Scientist: The target is a XapX domain-containing protein from Chitinophaga, possibly just one domain of it: MENTEKVIISTSTLITSLLCYSYARAARKEAVPYVMVGAFLGTLIGEALAERMSGPINKSVANRIEME

The starting design is a 94-residue minibinder: SELEKEIEKIADKAGEKMAKIIKASGYSEAGEFEAAFYLKDIIREITKLIKKRIKEYLKQGKKKEAKKLDEKSLKLKIKAFLRIFKKLLHELHN

Computed backbone of the complex, before any changes:
């Protein structure tokens, strides 16, 4: 469970940061700002995906609050 | 709030460390991505802190407070990222 979550988040972070890095290089902009924005967005996406893949029993806290 | 102050402390230390990682690498691509993956770990730490506080509210029967914090979670992480980002860029350009 925790290892799967780490893999999902790490993979999402890598993909988005690589995409933003590639854009920065193609647009001739400084890479660091774009890589960090990509990493942040990829981490958020990865966290959301990991929660969905945990199944109904391990729903996000937001879903738990709604089920009250 | 205590949670926001804790997040701010984490953000400042993270921005400083990320700059050190990049500088130590000679501003290499490897250093930039190492810093990016450290950022991932910091954002996950912040998510865990927020979820811990939400769980505490729920145990105390404070459902409204838990819901409010959950709804603010994204904003808190965005604010944390912007603080990390500003600190990082400041350290890289000073």
């Amino acid at each position: 469970m925790e290892n799967t979550e780490k893999v999902i988040i790490s993979t999402s972070t890598l993909i988005t940061s690589l995409l933003c890095y590639s854009y920065a290089r193609a647009a001739r902009k400084e890479a660091v700002p774009y890589v960090m924005v990509g990493a942040f967005l990829g981490t958020l996406i990865g966290e959301a995906l990991a929660e969905r893949m945990s199944g109904p029993i391990n729903k996000s806290v937001a879903n738990r609050i709604e089920m009250e | 709030s205590e949670l926001e102050k804790e997040i701010e402390k984490i953000a400042d230390k993270a921005g400083e460390k990320m700059a050190k990682i990049i500088k130590a690498s000679g501003y290499s691509e490897a250093g930039e991505f190492e810093a990016a993956f450290y950022l991932k770990d910091i954002i996950r730490e912040i998510t865990k802190l927020i979820k811990k506080r939400i769980k505490e509210y729920l145990k105390q029967g404070k459902k409204k407070e838990a819901k409010k914090l959950d709804e603010k979670s994204l904003k808190l992480k965005i604010k944390a990222f912007l603080r990390i980002f500003k600190k990082l860029l400041h350290e890289l350009h000073n």

Where do they meet?

Colleague: Mainly where the binder's second and third helices lie against a helical face of the target. That face has a hydrophobic stretch, including V32, V35, M36, F40 and L44, with serines, threonines and charged residues such as R25 and E47 around it. Every structure and binding outcome here is a computed prediction, not a measurement.

Scientist: The binder's K77, in helix 3, lies against the target's F40 and L44 and forms a salt bridge with E47. Does K77Q enhance binding?

Colleague: No, predicted binding falls sharply. The variant has no reliable docked arrangement, so its contacts can't be read. Glutamine is shorter and uncharged, and probably cannot replace lysine's combination of hydrocarbon packing and charge pairing.

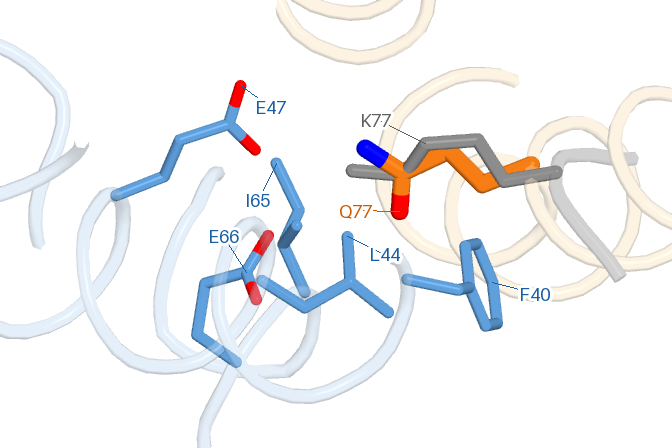
K77Q near the target's F40, L44 and E47, with the old side chain gray, the new one orange and target residues blue. Throughout, dashed lines are the polar contacts of just the one model drawn; a bond that most other predictions lack is treated as absent in the text.

Scientist: Also in helix 3, K63 only grazes the target's E68. Could K63M weaken the interaction?

Colleague: Unlikely; it should stay similar. The methionine makes no lasting contact with the target, and the lysine apparently had little to give up.

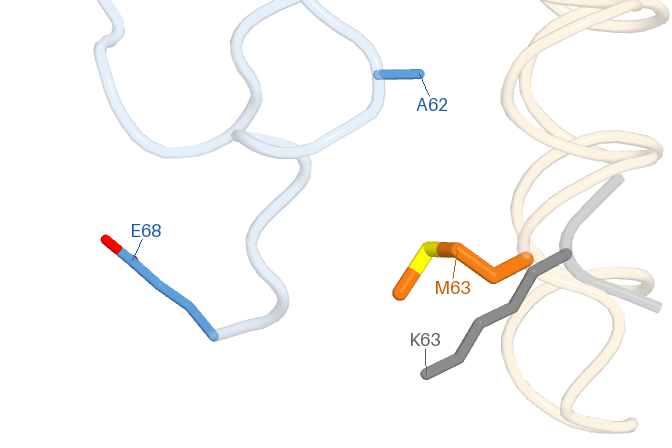
K63M with the target's A62 and E68.

Scientist: In helix 2, R44 forms a salt bridge with the target's E5 and rests on I9. Is binding worse or better with R44I?

Colleague: Better, by prediction. Isoleucine gives up the bridge but keeps the I9 contact, and the binder's F37 now also touches the target's T13. A compact hydrophobic side chain may suit I9 better than a flexible, charged one. This variant becomes the parent, the design that further swaps are made on and compared with.

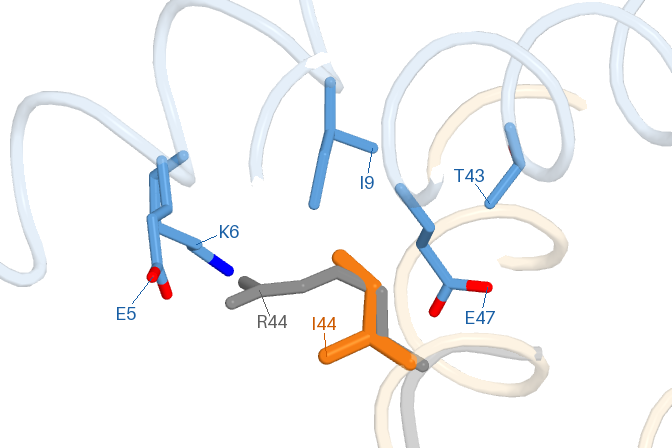
R44I with the target's E5, K6 and I9.

Scientist: E29, in helix 2, packs and hydrogen-bonds with the target's Y21 and pairs with R25. What's the verdict on E29D?

Colleague: Neutral, with predicted binding unchanged. Aspartate keeps all those interactions, so the shorter acid seems to reach well enough. The parent retains E29.

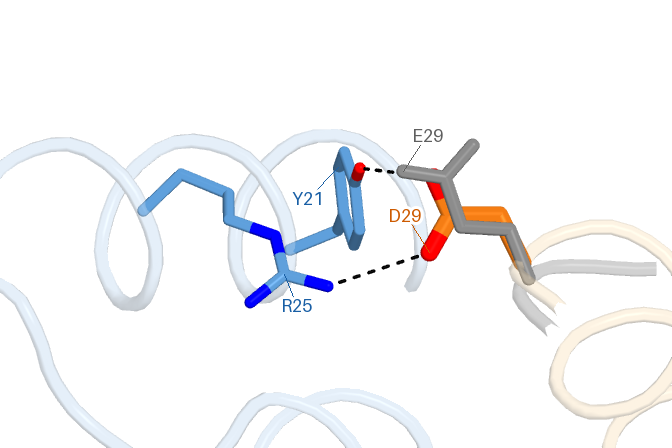
E29D with the target's Y21 and R25.

Scientist: A turn along, the binder's F33 sits against the target's S17, L18, Y21 and V35. Does F33L enhance binding?

Colleague: No, it is expected to reduce it. Leucine reaches only L18. The binder also loses E29's hydrogen bond to Y21 and A36's contact with M36. Leucine probably covers less of this patch than the ring does and offers nothing in exchange.

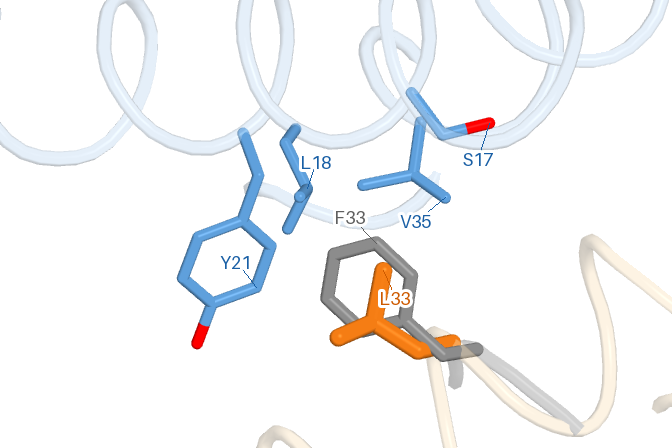
F33L with the target's S17, L18, Y21 and V35.

Scientist: F81, in helix 3, nestles against the target's M36, V37 and F40. Could F81V weaken the interaction?

Colleague: Yes, it likely weakens it a great deal. Valine touches only F40, and the binder's I22, L39 and F85 lose contact with V32, M36 and P33, respectively. That suggests the ring helps seat the surrounding interface too.

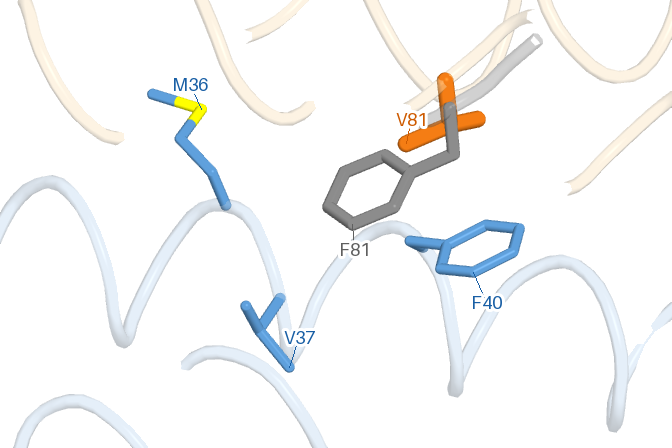
F81V with the target's M36, V37 and F40.

Scientist: Nearby, the binder's I78 touches the target's F40. Is binding worse or better with I78F?

Colleague: Neither; the prediction is about the same. Phenylalanine keeps F40 and reaches L44 as well, but the added contact brings no evident benefit, so I78 stays.

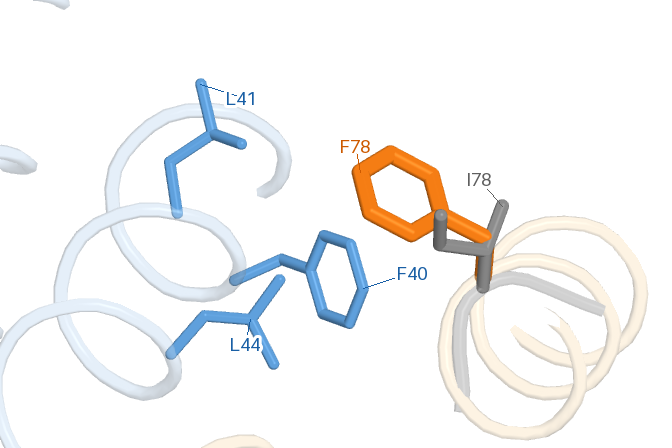
I78F with the target's F40, L41 and L44.

Scientist: Back to the binder's F81, on the target's M36, V37 and F40. What's the verdict on F81W?

Colleague: Unfavourable, with weaker predicted binding. Tryptophan keeps those contacts and adds a hydrogen bond to the backbone of M36. However, the binder's I22 comes away from V32, and A36 from M36. The larger ring may hold its neighbours off the target.

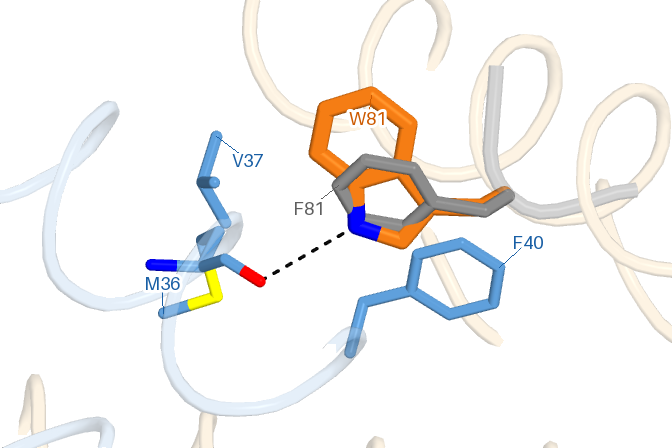
F81W with the target's M36, V37 and F40.

Scientist: In helix 2, K40 runs along the target's I9, S10, T13 and T43 and hydrogen-bonds to S10, though it lies close to the like charge of K6. Does K40Y enhance binding?

Colleague: No, modelled binding is far weaker. Tyrosine still touches I9, S10 and T13, but loses the hydrogen bond and the T43 contact. A slender, flexible side chain with a polar tip probably fits here in a way a rigid ring cannot, outweighing any relief from charge repulsion.

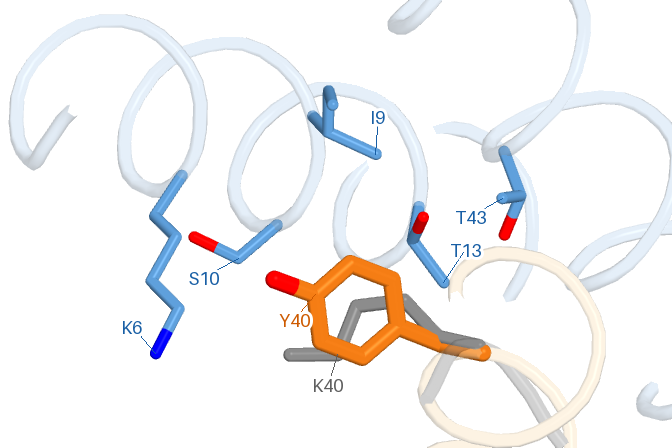
K40Y with the target's K6, I9, S10, T13 and T43.

Scientist: I43, in the same helix, rests on the target's F40 and T43. Could I43R weaken the interaction?

Colleague: Yes, the predicted loss is large. No dependable bound pose emerges, so there are no new contacts to describe. Pushing a long, charged side chain against F40 is presumably costly, since its charge would have to shed water.

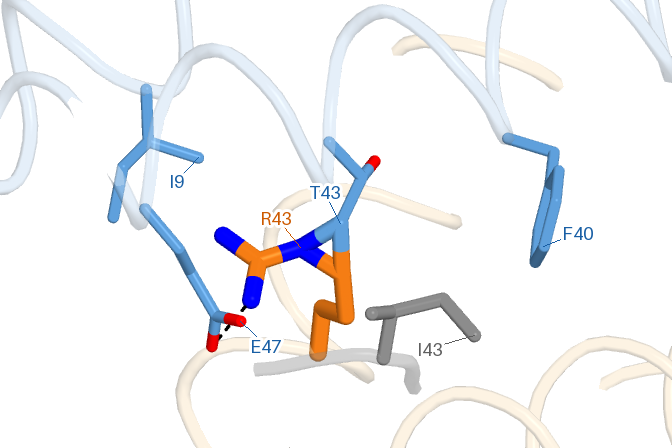
I43R with the target's I9, F40, T43 and E47.

Scientist: Further along helix 2, I54 touches the target's V61. Is binding worse or better with I54M?

Colleague: Neither; it is expected to hold steady. Methionine also touches V61, and either hydrophobic shape seems adequate at this outlying spot. The parent keeps I54.

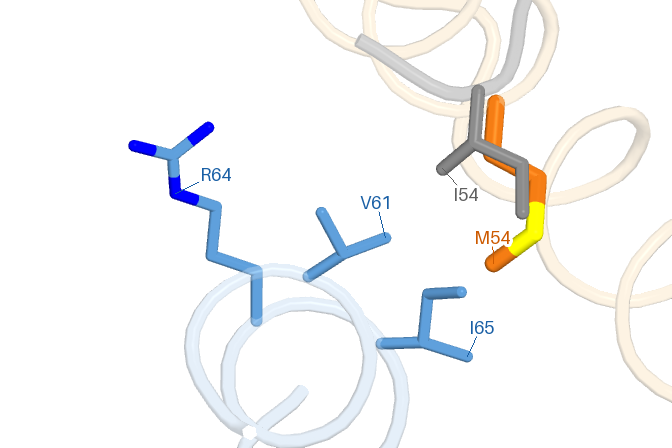
I54M with the target's V61, R64 and I65.

Scientist: Take the binder's F81 again, packed against M36, V37 and F40 of the target. What's the verdict on F81S?

Colleague: Very unfavourable, with much weaker computed binding. Serine retains only F40, and the binder's A36 loses M36. Small and polar, serine probably leaves this hydrophobic patch poorly covered.

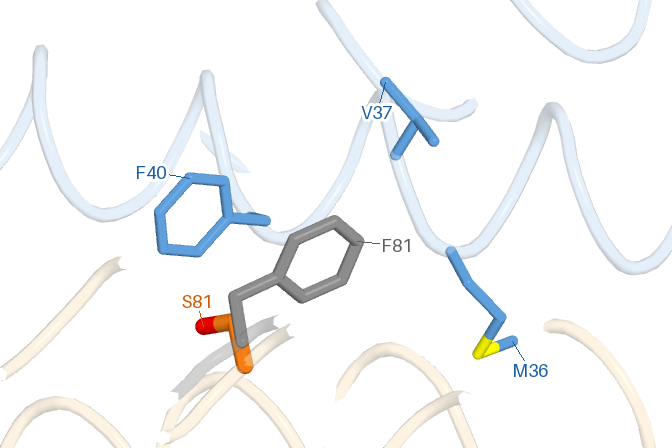
F81S with the target's M36, V37 and F40.

Scientist: The binder's E32, in helix 2, lies against the target's V32. Does E32I enhance binding?

Colleague: Yes, it is predicted to. Isoleucine keeps V32 and adds V35, although the binder's F37 lets go of T13. The likely gain comes from replacing a charge that had no partner on the target with hydrocarbon that suits the valines. The parent now carries R44I+E32I.

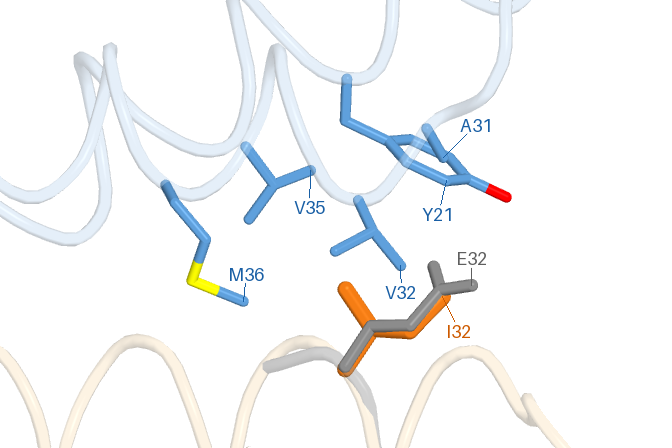
E32I with the target's Y21, A31, V32, V35 and M36.

Scientist: In helix 3, L74 touches the target's L44. Could L74A weaken the interaction?

Colleague: Unlikely; predicted binding stays similar. Alanine has no persistent target contact, while the binder's L58 picks up the target's I65. Either L74 contributes little or that new contact compensates. The swap isn't carried forward.

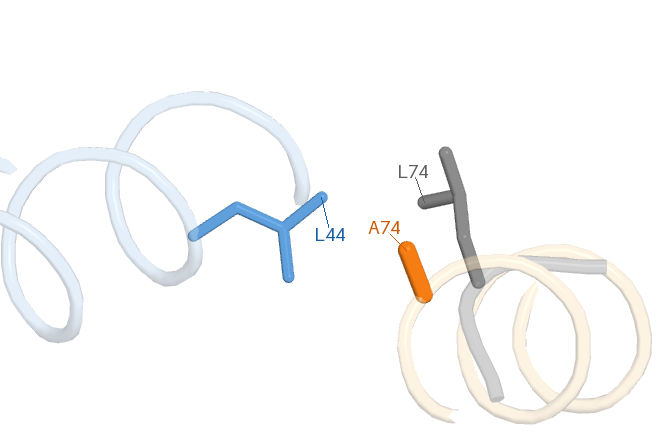
L74A with the target's L44.

Scientist: In this parent, the binder's I78 still rests on the target's F40. Is binding worse or better with I78F now?

Colleague: Again neither, according to the prediction. The ring spans F40 and L44, and the binder's L39 gains contact with F40. The position seems to have room for bulk without needing it, and I78 remains.

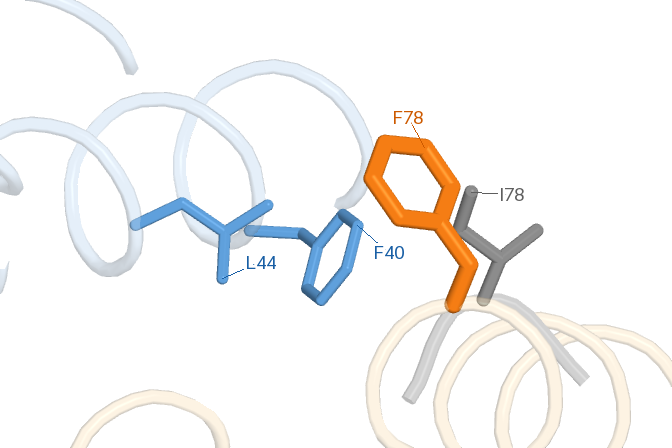
I78F, on the parent carrying R44I+E32I, with the target's F40 and L44.

Scientist: The binder's F81 still covers the target's M36, V37 and F40. What's the verdict on F81I?

Colleague: Unfavourable: binding is predicted to weaken. Isoleucine touches only F40. The binder's F85 shifts its contact from P33 to V37, and I78 loses F40. Together with the valine, serine and tryptophan variants, this suggests the site wants phenylalanine's size and flat shape, beyond simple hydrophobicity.

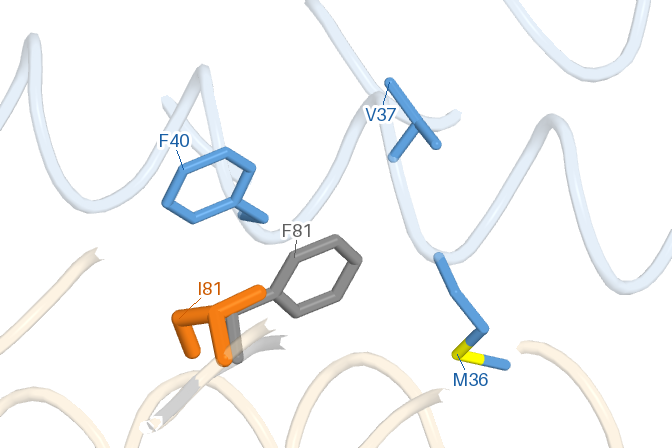
F81I with the target's M36, V37 and F40.

Scientist: Return to the binder's F33, against the target's S17, L18, Y21 and V35. Does F33E enhance binding?

Colleague: No, modelled binding is essentially unaltered. Glutamate touches L18 and hydrogen-bonds to S17, while the binder's K40 loses T43. The hydrogen bond may make up for lost ring packing, which leucine could not do, though the two swaps were made on different parents. F33 stays.

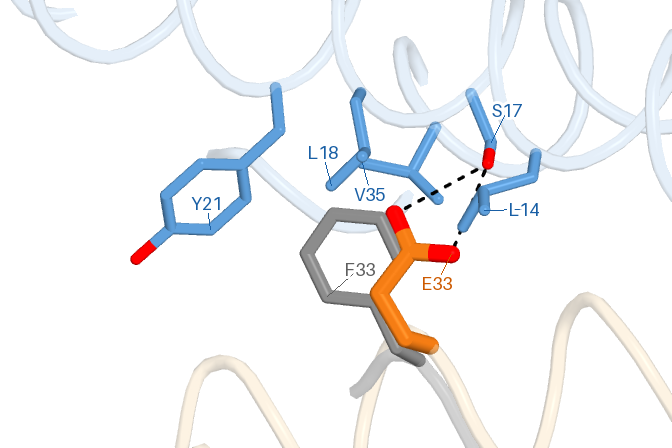
F33E with the target's L14, S17, L18, Y21 and V35.

Scientist: A35, in helix 2, just brushes the target's M36. Could A35W weaken the interaction?

Colleague: Yes, it likely weakens it severely. Tryptophan contacts V32, V35 and M36, and the binder's I84 and L88 gain M36. But I32 loses V32, F33 loses V35 and A36 loses M36. The bulky ring seems to wedge in and displace packing that fitted better.

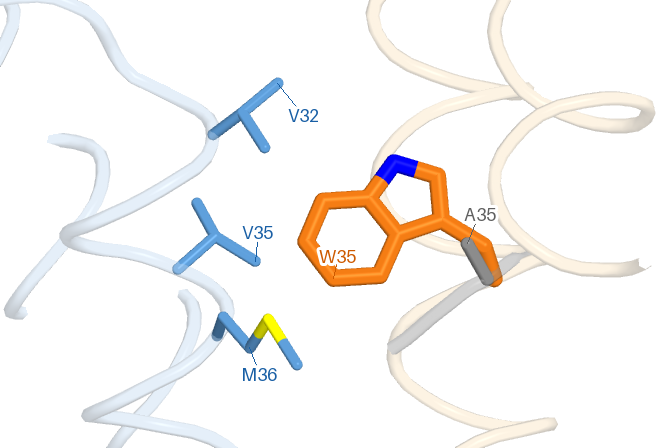
A35W with the target's V32, V35 and M36.

Scientist: Which design comes out best overall?

Colleague: The one with R44I+E32I, which has a confidently modelled interface and far better predicted binding than the start: SELEKEIEKIADKAGEKMAKIIKASGYSEAGIFEAAFYLKDIIIEITKLIKKRIKEYLKQGKKKEAKKLDEKSLKLKIKAFLRIFKKLLHELHN

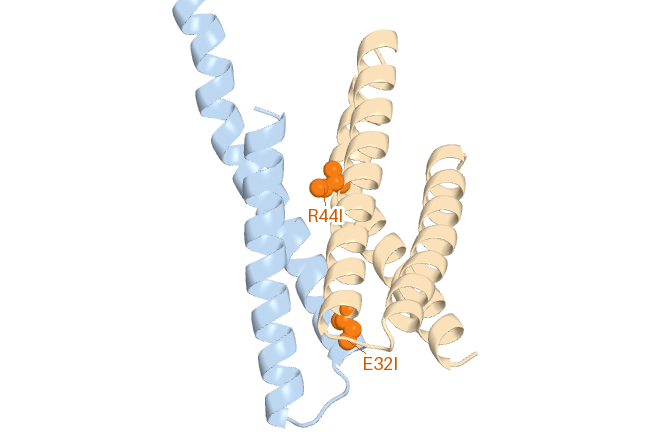
The whole final complex, with the target pale blue, the binder pale orange and the side chains that differ from the start as orange spheres.

Scientist: So what does this target want from a binder?

Colleague: The predictions favour closely fitted hydrophobic packing at the centre: phenylalanine at binder position 81 against the target's M36, V37 and F40, and isoleucine at 43 against F40 and T43. They also favour isoleucine over the original charged residues at 32, facing the target's V32 and V35, and at 44, facing I9.

Lysine is favoured at binder positions 40 and 77, where it packs along the target and ends in a hydrogen bond to S10 or a salt bridge with E47. Position 33 does well with phenylalanine, or with glutamate bonded to the target's S17. Either acid serves at 29, beside the target's Y21 and R25, and binder positions 54, 63, 74 and 78 tolerate the swaps tried.

The predictions argue against resizing the binder's F81, putting arginine at 43, a rigid ring at 40 or leucine at 33, removing the charge at 77, or crowding 35 with a large side chain. Extra contacts alone do not ensure better predicted binding, especially when they cost the neighbours theirs.